Biochemist: The target is a bacterial acyl carrier protein, with the sequence MSAVDAPASRLTPPVSERVRKIIASVIEVEIERVTDDAYLGVDLGADVLDQVELEVEIEDEFDVRFADDEFEIKRQTRVCDVIAQVQRKLAEGR

The starting design is a helical minibinder of 84 residues: SEAEKAVERFLNFYEKKLRRMRRIVEEEVEEEGEEESEEEKEERLREMLRRFARIFYRLFERRGGPEILDKEEVVRELMDFLLQ

Structure prediction before any mutation:
């Protein structure tokens, strides 16, 4: 294996990884607990303000703006659901 | 002041989102405050709005808030707006 310059993509992690890091940071839990099937409320302990903060931080990270009814974060929302919503928004071109 | 003007421009840009989020916080305090005095509910609302202001300060800073503004002054202006 020859030494090769790191690809530029390592400075731009996958959308799923970026979303998980935001969730872990906002809710203040270990990244290892932010699994795809984890519920934000009952599994990770997100409160109402964490839900608000997640929307703001995700908009900032991905440079998008969600309409009021376009982004759904609730106690029964899973991590994978958040990721899917972000991926859908990015596929729409913002 | 310059901080007040910069905060005002930021608030205008995010007005709809801030109103929705402020409403969410107020509803949470009222819903969970059924057994609390008015003073206790007011104190909890103030605490939650302080967290809220710190969230938006980070966004304000990243979205091009003037570097020369004093952080504490900006947070104070955000709190003053949120507490009105």
């Amino acid at each position: 294996m020859s030494a090769v310059d790191a690809p530029a993509s390592r400075l731009t992690p996958p959308v799923s990884e970026r979303v998980r890091k935001i969730i872990a940071s906002v809710i203040e839990v270990e990244i290892e607990r932010v699994t795809d099937d984890a519920y934000l409320g009952v599994d990770l302990g997100a409160d109402v303000l964490d839900q608000v903060e997640l929307e703001v931080e995700i908009e900032d990270e991905f440079d998008v703006r969600f309409a009021d009814d376009e982004f759904e974060i609730k106690r029964q929302t899973r991590v994978c659901d958040v990721i899917a919503q972000v991926q859908r928004k990015l596929a729409e071109g913002r | 002041s310059e901080a007040e003007k910069a905060v005002e421009r930021f608030l205008n840009f995010y007005e709809k989102k801030l109103r929705r989020m402020r409403r969410i916080v107020e509803e949470e305090v009222e819903e969970e405050g059924e057994e609390e005095s008015e003073e206790e509910k007011e104190e909890r609302l103030r605490e939650m709005l302080r967290r809220f202001a710190r969230i938006f300060y980070r966004l304000f800073e990243r979205r091009g808030g003037p570097e020369i503004l004093d952080k504490e002054e900006v947070v104070r202006e955000l709190m003053d707006f949120l507490l009105q």

Where do they meet?

Structural biologist: Mainly along a target helix where hydrophobic Val48, Leu49, Val52 and Val56 lie among acidic Glu53, Glu55, Glu57, Glu59 and Asp60. The loop carrying Arg65 through Asp69 follows. The binder covers the site with its first two helices. All structures and binding effects here are computed estimates that experiments would have to confirm.

Biochemist: What happens in the round that swaps the binder's lysine 16 to glutamate, in helix 1?

Structural biologist: Predicted binding is unchanged. Lys16 forms a salt bridge with the target's Asp68, while glutamate finds no lasting partner, so that bridge appears dispensable. We keep the starting design as the working design.

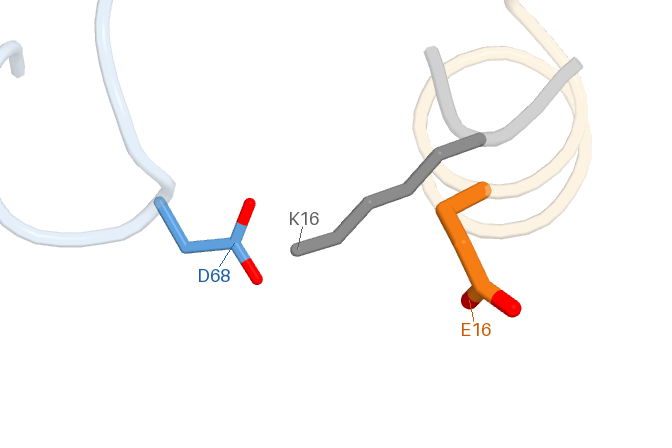
Lysine 16 to glutamate near Asp68, with the old side chain gray, the new one orange and target residues blue. Throughout, dashed lines are the polar contacts of just the one model drawn; the text follows the consensus of the predictions, so the two can differ.

Biochemist: And methionine 21 to phenylalanine, on the same helix?

Structural biologist: It ranks about level. Both side chains rest against the target's Val52 and Glu55, so the ring seems to do the same hydrophobic job. Met21 stays.

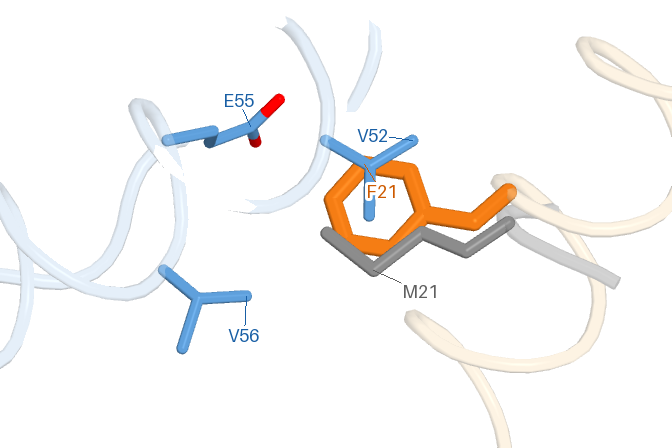
Methionine 21 to phenylalanine, with target Val52, Glu55 and Val56.

Biochemist: What about arginine 20 to tyrosine, glutamate 28 to histidine and arginine 76 to aspartate together?

Structural biologist: Predicted binding is improved, and this becomes the working design. Arg20 pairs with the target's Glu55 and Asp68. Tyr20 gives up those salt bridges but lies against Asp68 and Asp69, hydrogen bonding to Asp69 and its backbone. His28 touches target Val48 as the glutamate does, and position 76, in helix 3, has no steady contact either way. The tyrosine's hold on the loop is a plausible cause, but these swaps aren't separated.

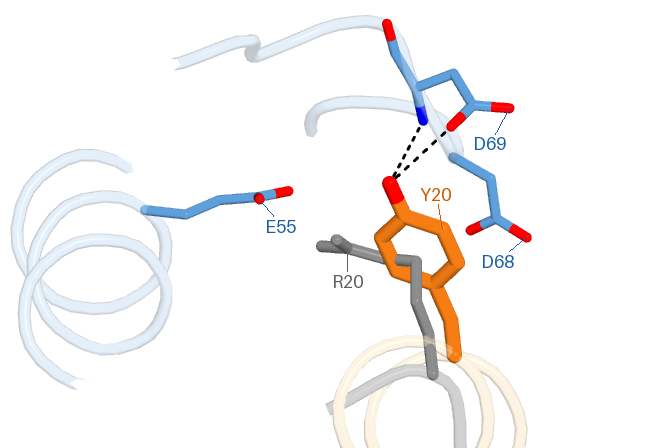
Arginine 20 to tyrosine, with target Glu55, Asp68 and Asp69.

Biochemist: How about lysine 17 to arginine in helix 1, with methionine 48 to arginine and leucine 59 to histidine in helix 2?

Structural biologist: That ranks lower and is set aside. In the working design, Lys17 bridges the target's Glu55 and Glu59 and hydrogen bonds to the Phe66 backbone. Met48 contacts target Leu49, and Leu59 grazes Val56 and Asp60. The variant can't be placed reliably, so its contacts are unknown. Polar groups may suit the hydrophobic patch poorly, or arginine may not fit the lysine's niche.

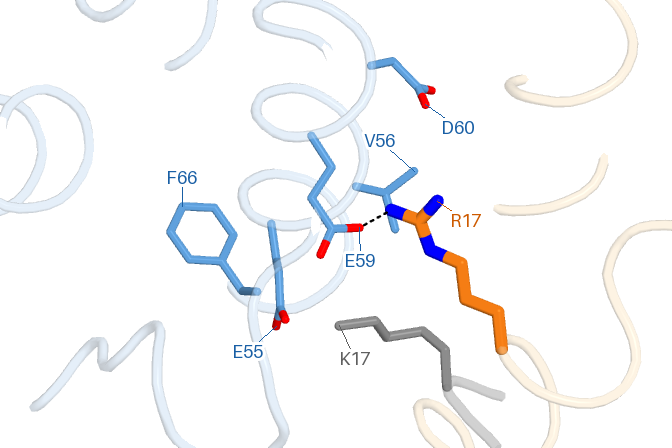
Lysine 17 to arginine, with target Glu55, Glu59 and Phe66.

Biochemist: What does phenylalanine 13 to methionine do in helix 1?

Structural biologist: Predicted affinity is about the same. The ring leans on the target's Arg65, whereas Met13 makes a backbone hydrogen bond to it, and the binder's Leu59 settles against target Val56. These changes may balance out. We retain Phe13.

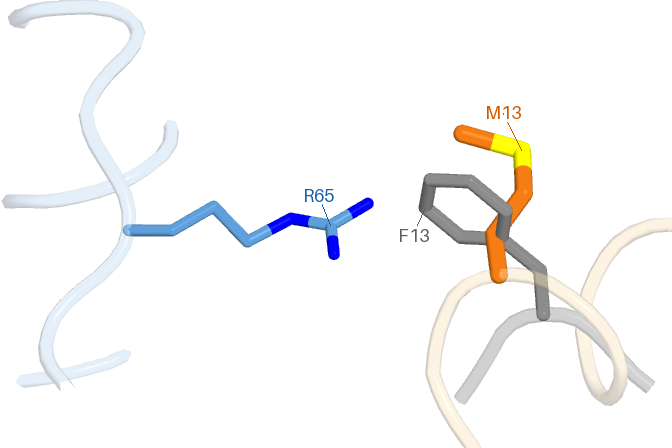
Phenylalanine 13 to methionine beside target Arg65.

Biochemist: Take valine 25 to leucine in helix 1, with arginine 63 to histidine in helix 2.

Structural biologist: The pair is predicted to boost binding, and both join the working design. Val25 hardly reaches the target's Leu49, but the longer leucine meets both Val48 and Leu49. Arg63 has no steady partner at this stage, while His63 hydrogen bonds to target Asp60. The binder's Ile24 and Leu59 also gain contact with Val52 and Val56, respectively. Either swap could be responsible.

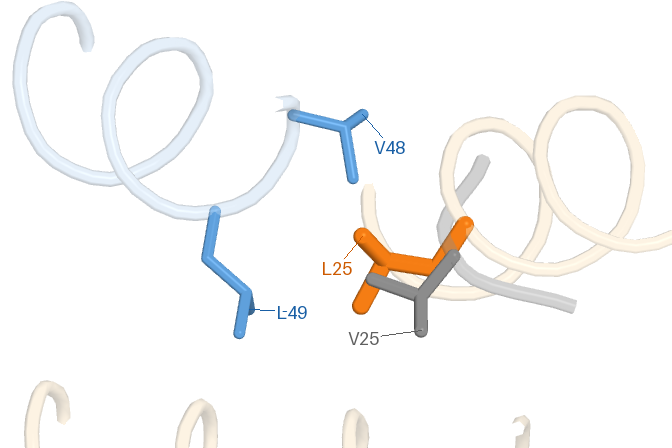
Valine 25 to leucine, with target Val48 and Leu49.

Biochemist: And methionine 48 to lysine by itself?

Structural biologist: Predicted binding is reduced, so Met48 remains. Methionine sits against the target's Leu49, while lysine only brushes Val48 and Leu49. Although the target is acidic, this spot is hydrophobic and probably offers a charge little reward. That could also apply to the earlier arginine here.

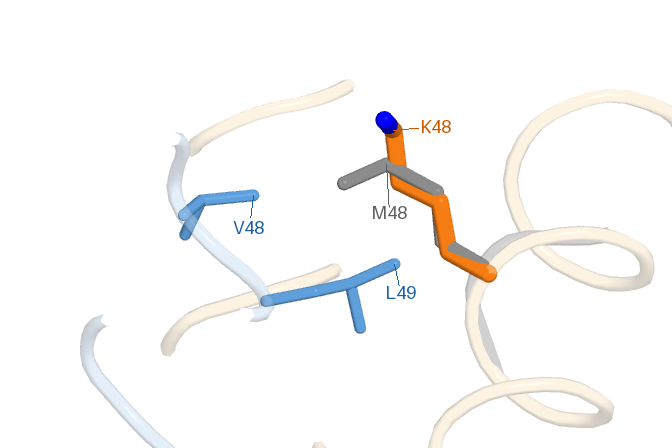
Methionine 48 to lysine, with target Val48 and Leu49.

Biochemist: What about lysine 17 to glutamate, isoleucine 24 to glutamate and phenylalanine 56 to leucine?

Structural biologist: The variant ranks far lower, with no dependable model of the complex, and is dropped. Glu17 would face the target's Glu55 and Glu59, replacing attraction with repulsion. Glu24 would put a charge where isoleucine touches target Val52, and Leu56 removes the ring that meets Val56. Any of these could contribute.

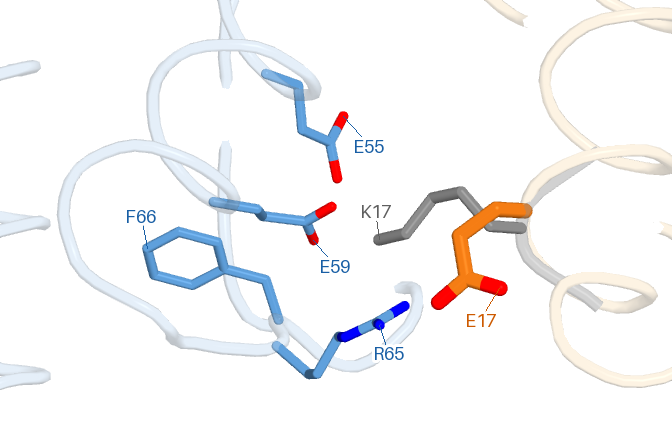
Lysine 17 to glutamate, with target Glu55, Glu59, Arg65 and Phe66.

Biochemist: Suppose we swap phenylalanine 13 to tyrosine and lysine 17 to isoleucine.

Structural biologist: It is predicted to bind much more weakly, and neither swap is kept. The binding arrangement becomes uncertain. Isoleucine can't reproduce the lysine's salt bridges or its hydrogen bond to the target's Phe66, while tyrosine adds a hydroxyl to the ring beside Arg65. I suspect the lost lysine, though it is never changed alone.

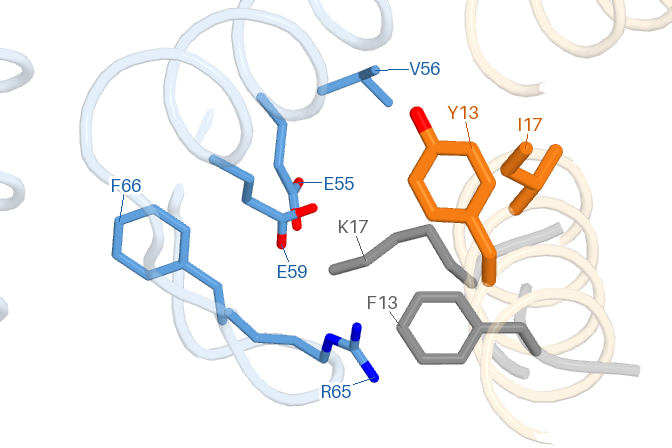
Lysine 17 to isoleucine and phenylalanine 13 to tyrosine, with target Glu55, Glu59, Arg65 and Phe66.

Biochemist: In helix 2, how does arginine 62 to tyrosine fare?

Structural biologist: Predicted affinity is far lower, so we keep Arg62. It forms salt bridges with the target's Glu57 and Asp60, which a neutral ring cannot do. No trustworthy placement emerges for the variant, but losing the charge is a likely explanation.

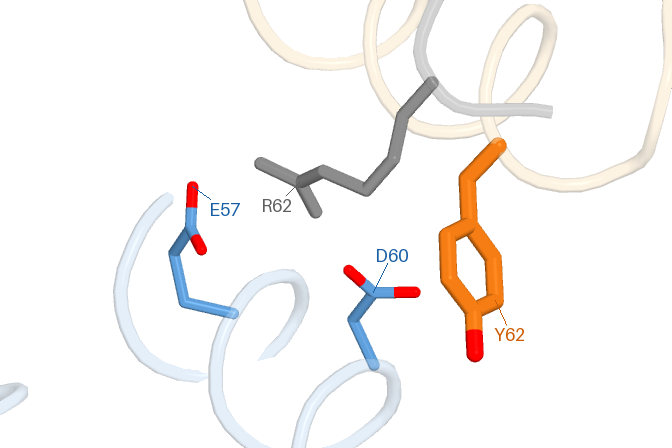
Arginine 62 to tyrosine, with target Glu57 and Asp60.

Biochemist: And leucine 25 to glutamine?

Structural biologist: That is predicted to diminish binding sharply, and Leu25 stays. Leucine covers the target's Val48 and Leu49, whereas the variant has no convincing fit. Glutamine is similar in size, so the trouble is probably a polar amide facing side chains that can't hydrogen bond with it.

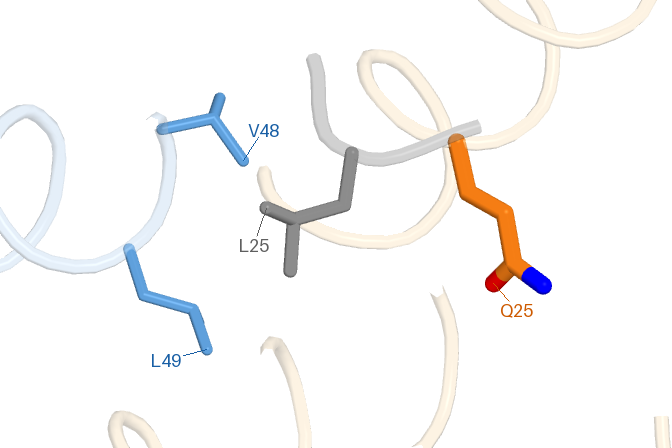
Leucine 25 to glutamine, with target Val48 and Leu49.

Biochemist: What comes of histidine 63 to tyrosine?

Structural biologist: It ranks much lower and isn't adopted. His63 hydrogen bonds to the target's Asp60, and the tyrosine variant can't be positioned with confidence. Tyrosine can donate a hydrogen bond too, but its longer, rigid shape may put the donor in the wrong place.

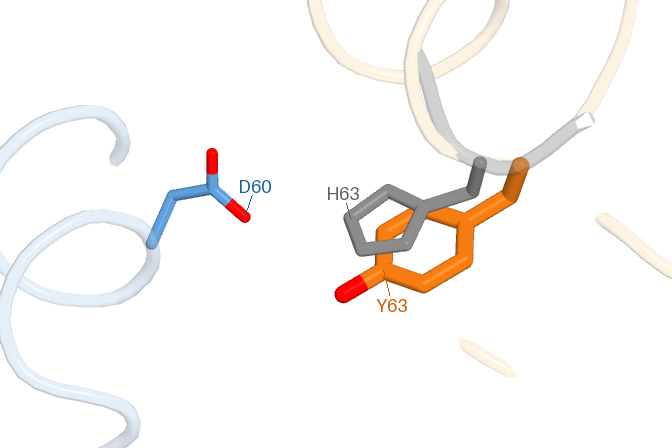
Histidine 63 to tyrosine beside target Asp60.

Biochemist: How about isoleucine 24 to leucine, isoleucine 55 to methionine and arginine 62 to glutamine?

Structural biologist: Predicted binding is reduced, and the working design stands. Leu24 only skims the target's Val52, which isoleucine contacts more fully. Met55, in helix 2, preserves the contact with target Glu53. Gln62 loses the bridges to Glu57 and Asp60, just grazing the latter, and the binder's Phe13 slips off Arg65. This round can't apportion the loss.

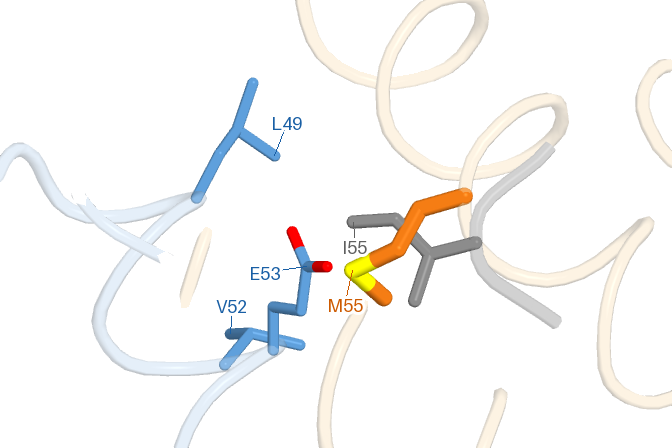
Isoleucine 55 to methionine, with target Leu49, Val52 and Glu53.

Biochemist: Then arginine 62 to glutamine alone?

Structural biologist: It also ranks lower, so arginine remains. Again the bridges give way to a faint touch on the target's Asp60, and the binder's Arg51 loses its bridge to Asp47. This swap could account for the previous result. With both neutral replacements disfavored, position 62 appears to need positive charge.

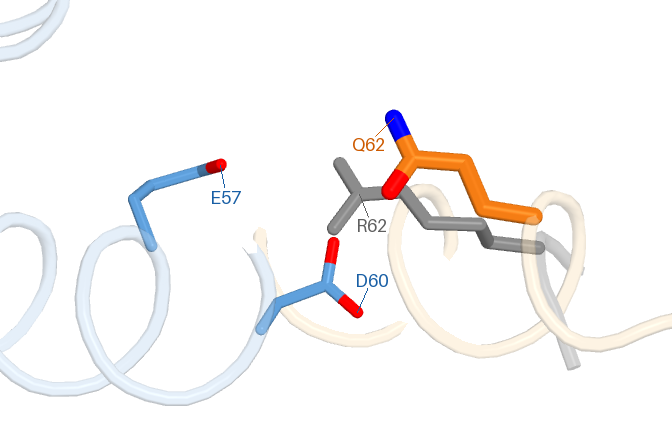
Arginine 62 to glutamine, with target Glu57 and Asp60.

Biochemist: What about leucine 11 to isoleucine, in helix 1?

Structural biologist: Predicted affinity is higher, and Ile11 enters the working design. Neither side chain makes steady contact with the target, and the binder's Arg51 even loses its bridge to target Asp47. The contacts don't explain this gain, though the binder's internal packing might shift.

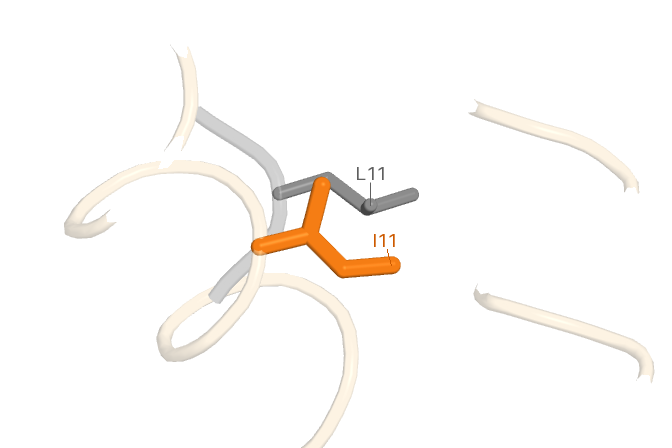
Leucine 11 to isoleucine, with no target residue close enough to draw.

Biochemist: And phenylalanine 13 to glutamate?

Structural biologist: Predicted binding is greatly reduced, so Phe13 stays. The ring rests on the target's Arg65, and although glutamate might seem a natural partner for arginine, no reliable complex results. Since methionine is tolerated, the position may want a nonpolar side chain, or at least no negative charge near this acidic surface.

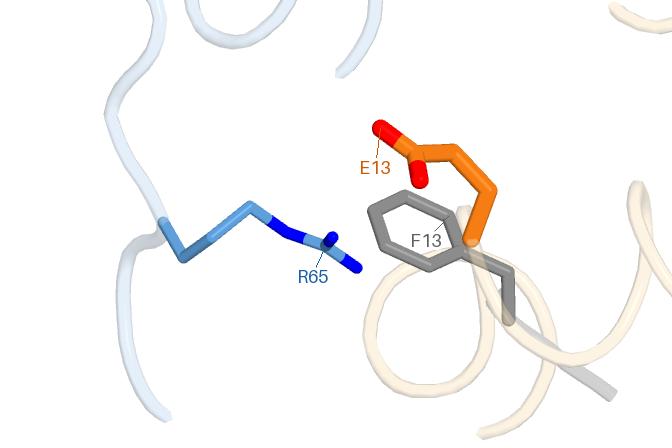
Phenylalanine 13 to glutamate beside target Arg65.

Biochemist: What happens with lysine 16 to aspartate, methionine 21 to phenylalanine and phenylalanine 56 to tyrosine?

Structural biologist: The variant is predicted to bind much more tightly and becomes the working design. Position 16 has no steady target contact before or after. Phe21 keeps methionine's contacts with the target's Val52 and Glu55 and adds Val56, which Tyr56 touches just as phenylalanine does. The binder's Phe13 gains a backbone hydrogen bond to Arg65, Lys17 also leans on Arg65, and Met48 regains Leu49, while Ile24 leaves Val52. Phe21 alone makes no difference in the starting design, so the gain may depend on its companions or on earlier swaps.

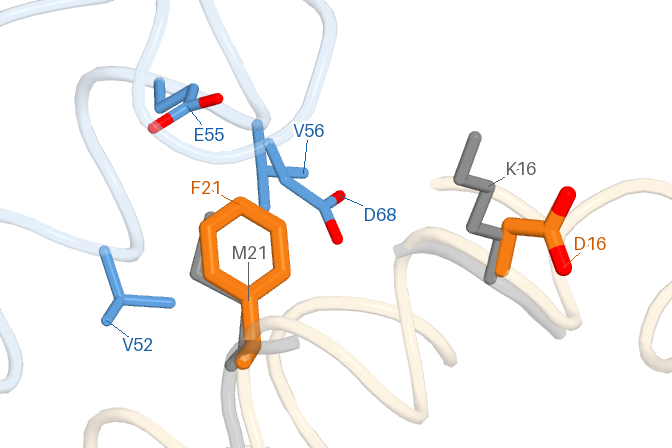
Methionine 21 to phenylalanine and lysine 16 to aspartate, with target Val52, Glu55, Val56 and Asp68.

Biochemist: Which design comes out best overall?

Structural biologist: That one, which ranks far higher than the start and has a confidently predicted interface. It carries Ile11, Asp16, Tyr20, Phe21, Leu25, His28, Tyr56, His63 and Asp76: SEAEKAVERFINFYEDKLRYFRRILEEHVEEEGEEESEEEKEERLREMLRRFARIYYRLFERHGGPEILDKEEVVDELMDFLLQ

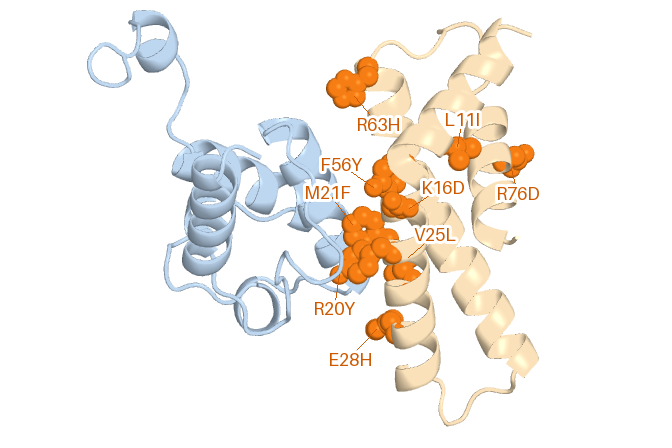
The final complex, with the target pale blue, the binder pale orange and side chains that differ from the start as orange spheres.

Biochemist: So what does this target want from a binder?

Structural biologist: The predictions favor hydrophobic cover over the target's Val48, Leu49, Val52 and Val56, supplied by the binder's Phe21, Leu25, Met48, Phe52, Ile55, Tyr56 and Leu59. Around it they favor positive side chains facing target acids: Lys17 for Glu55 and Glu59, Arg58 for Glu53 and Glu57, and Arg62 for Glu57 and Asp60. A compact hydrogen bonding partner, His63, suits Asp60. Along the target's loop, they favor a nonpolar residue at binder position 13 beside Arg65, and Tyr20 at Asp68 and Asp69.

Single swaps give the clearest support at binder positions 13, 25, 48, 62 and 63. The rest comes mostly from grouped swaps or modelled contacts. The predictions argue against glutamate at 13, polar or charged groups at 25 and 48, a neutral residue at 62, tyrosine at 63 and, less certainly, replacing Lys17. Positive charge appears useful where it meets a particular acid, and costly over the hydrophobic patch.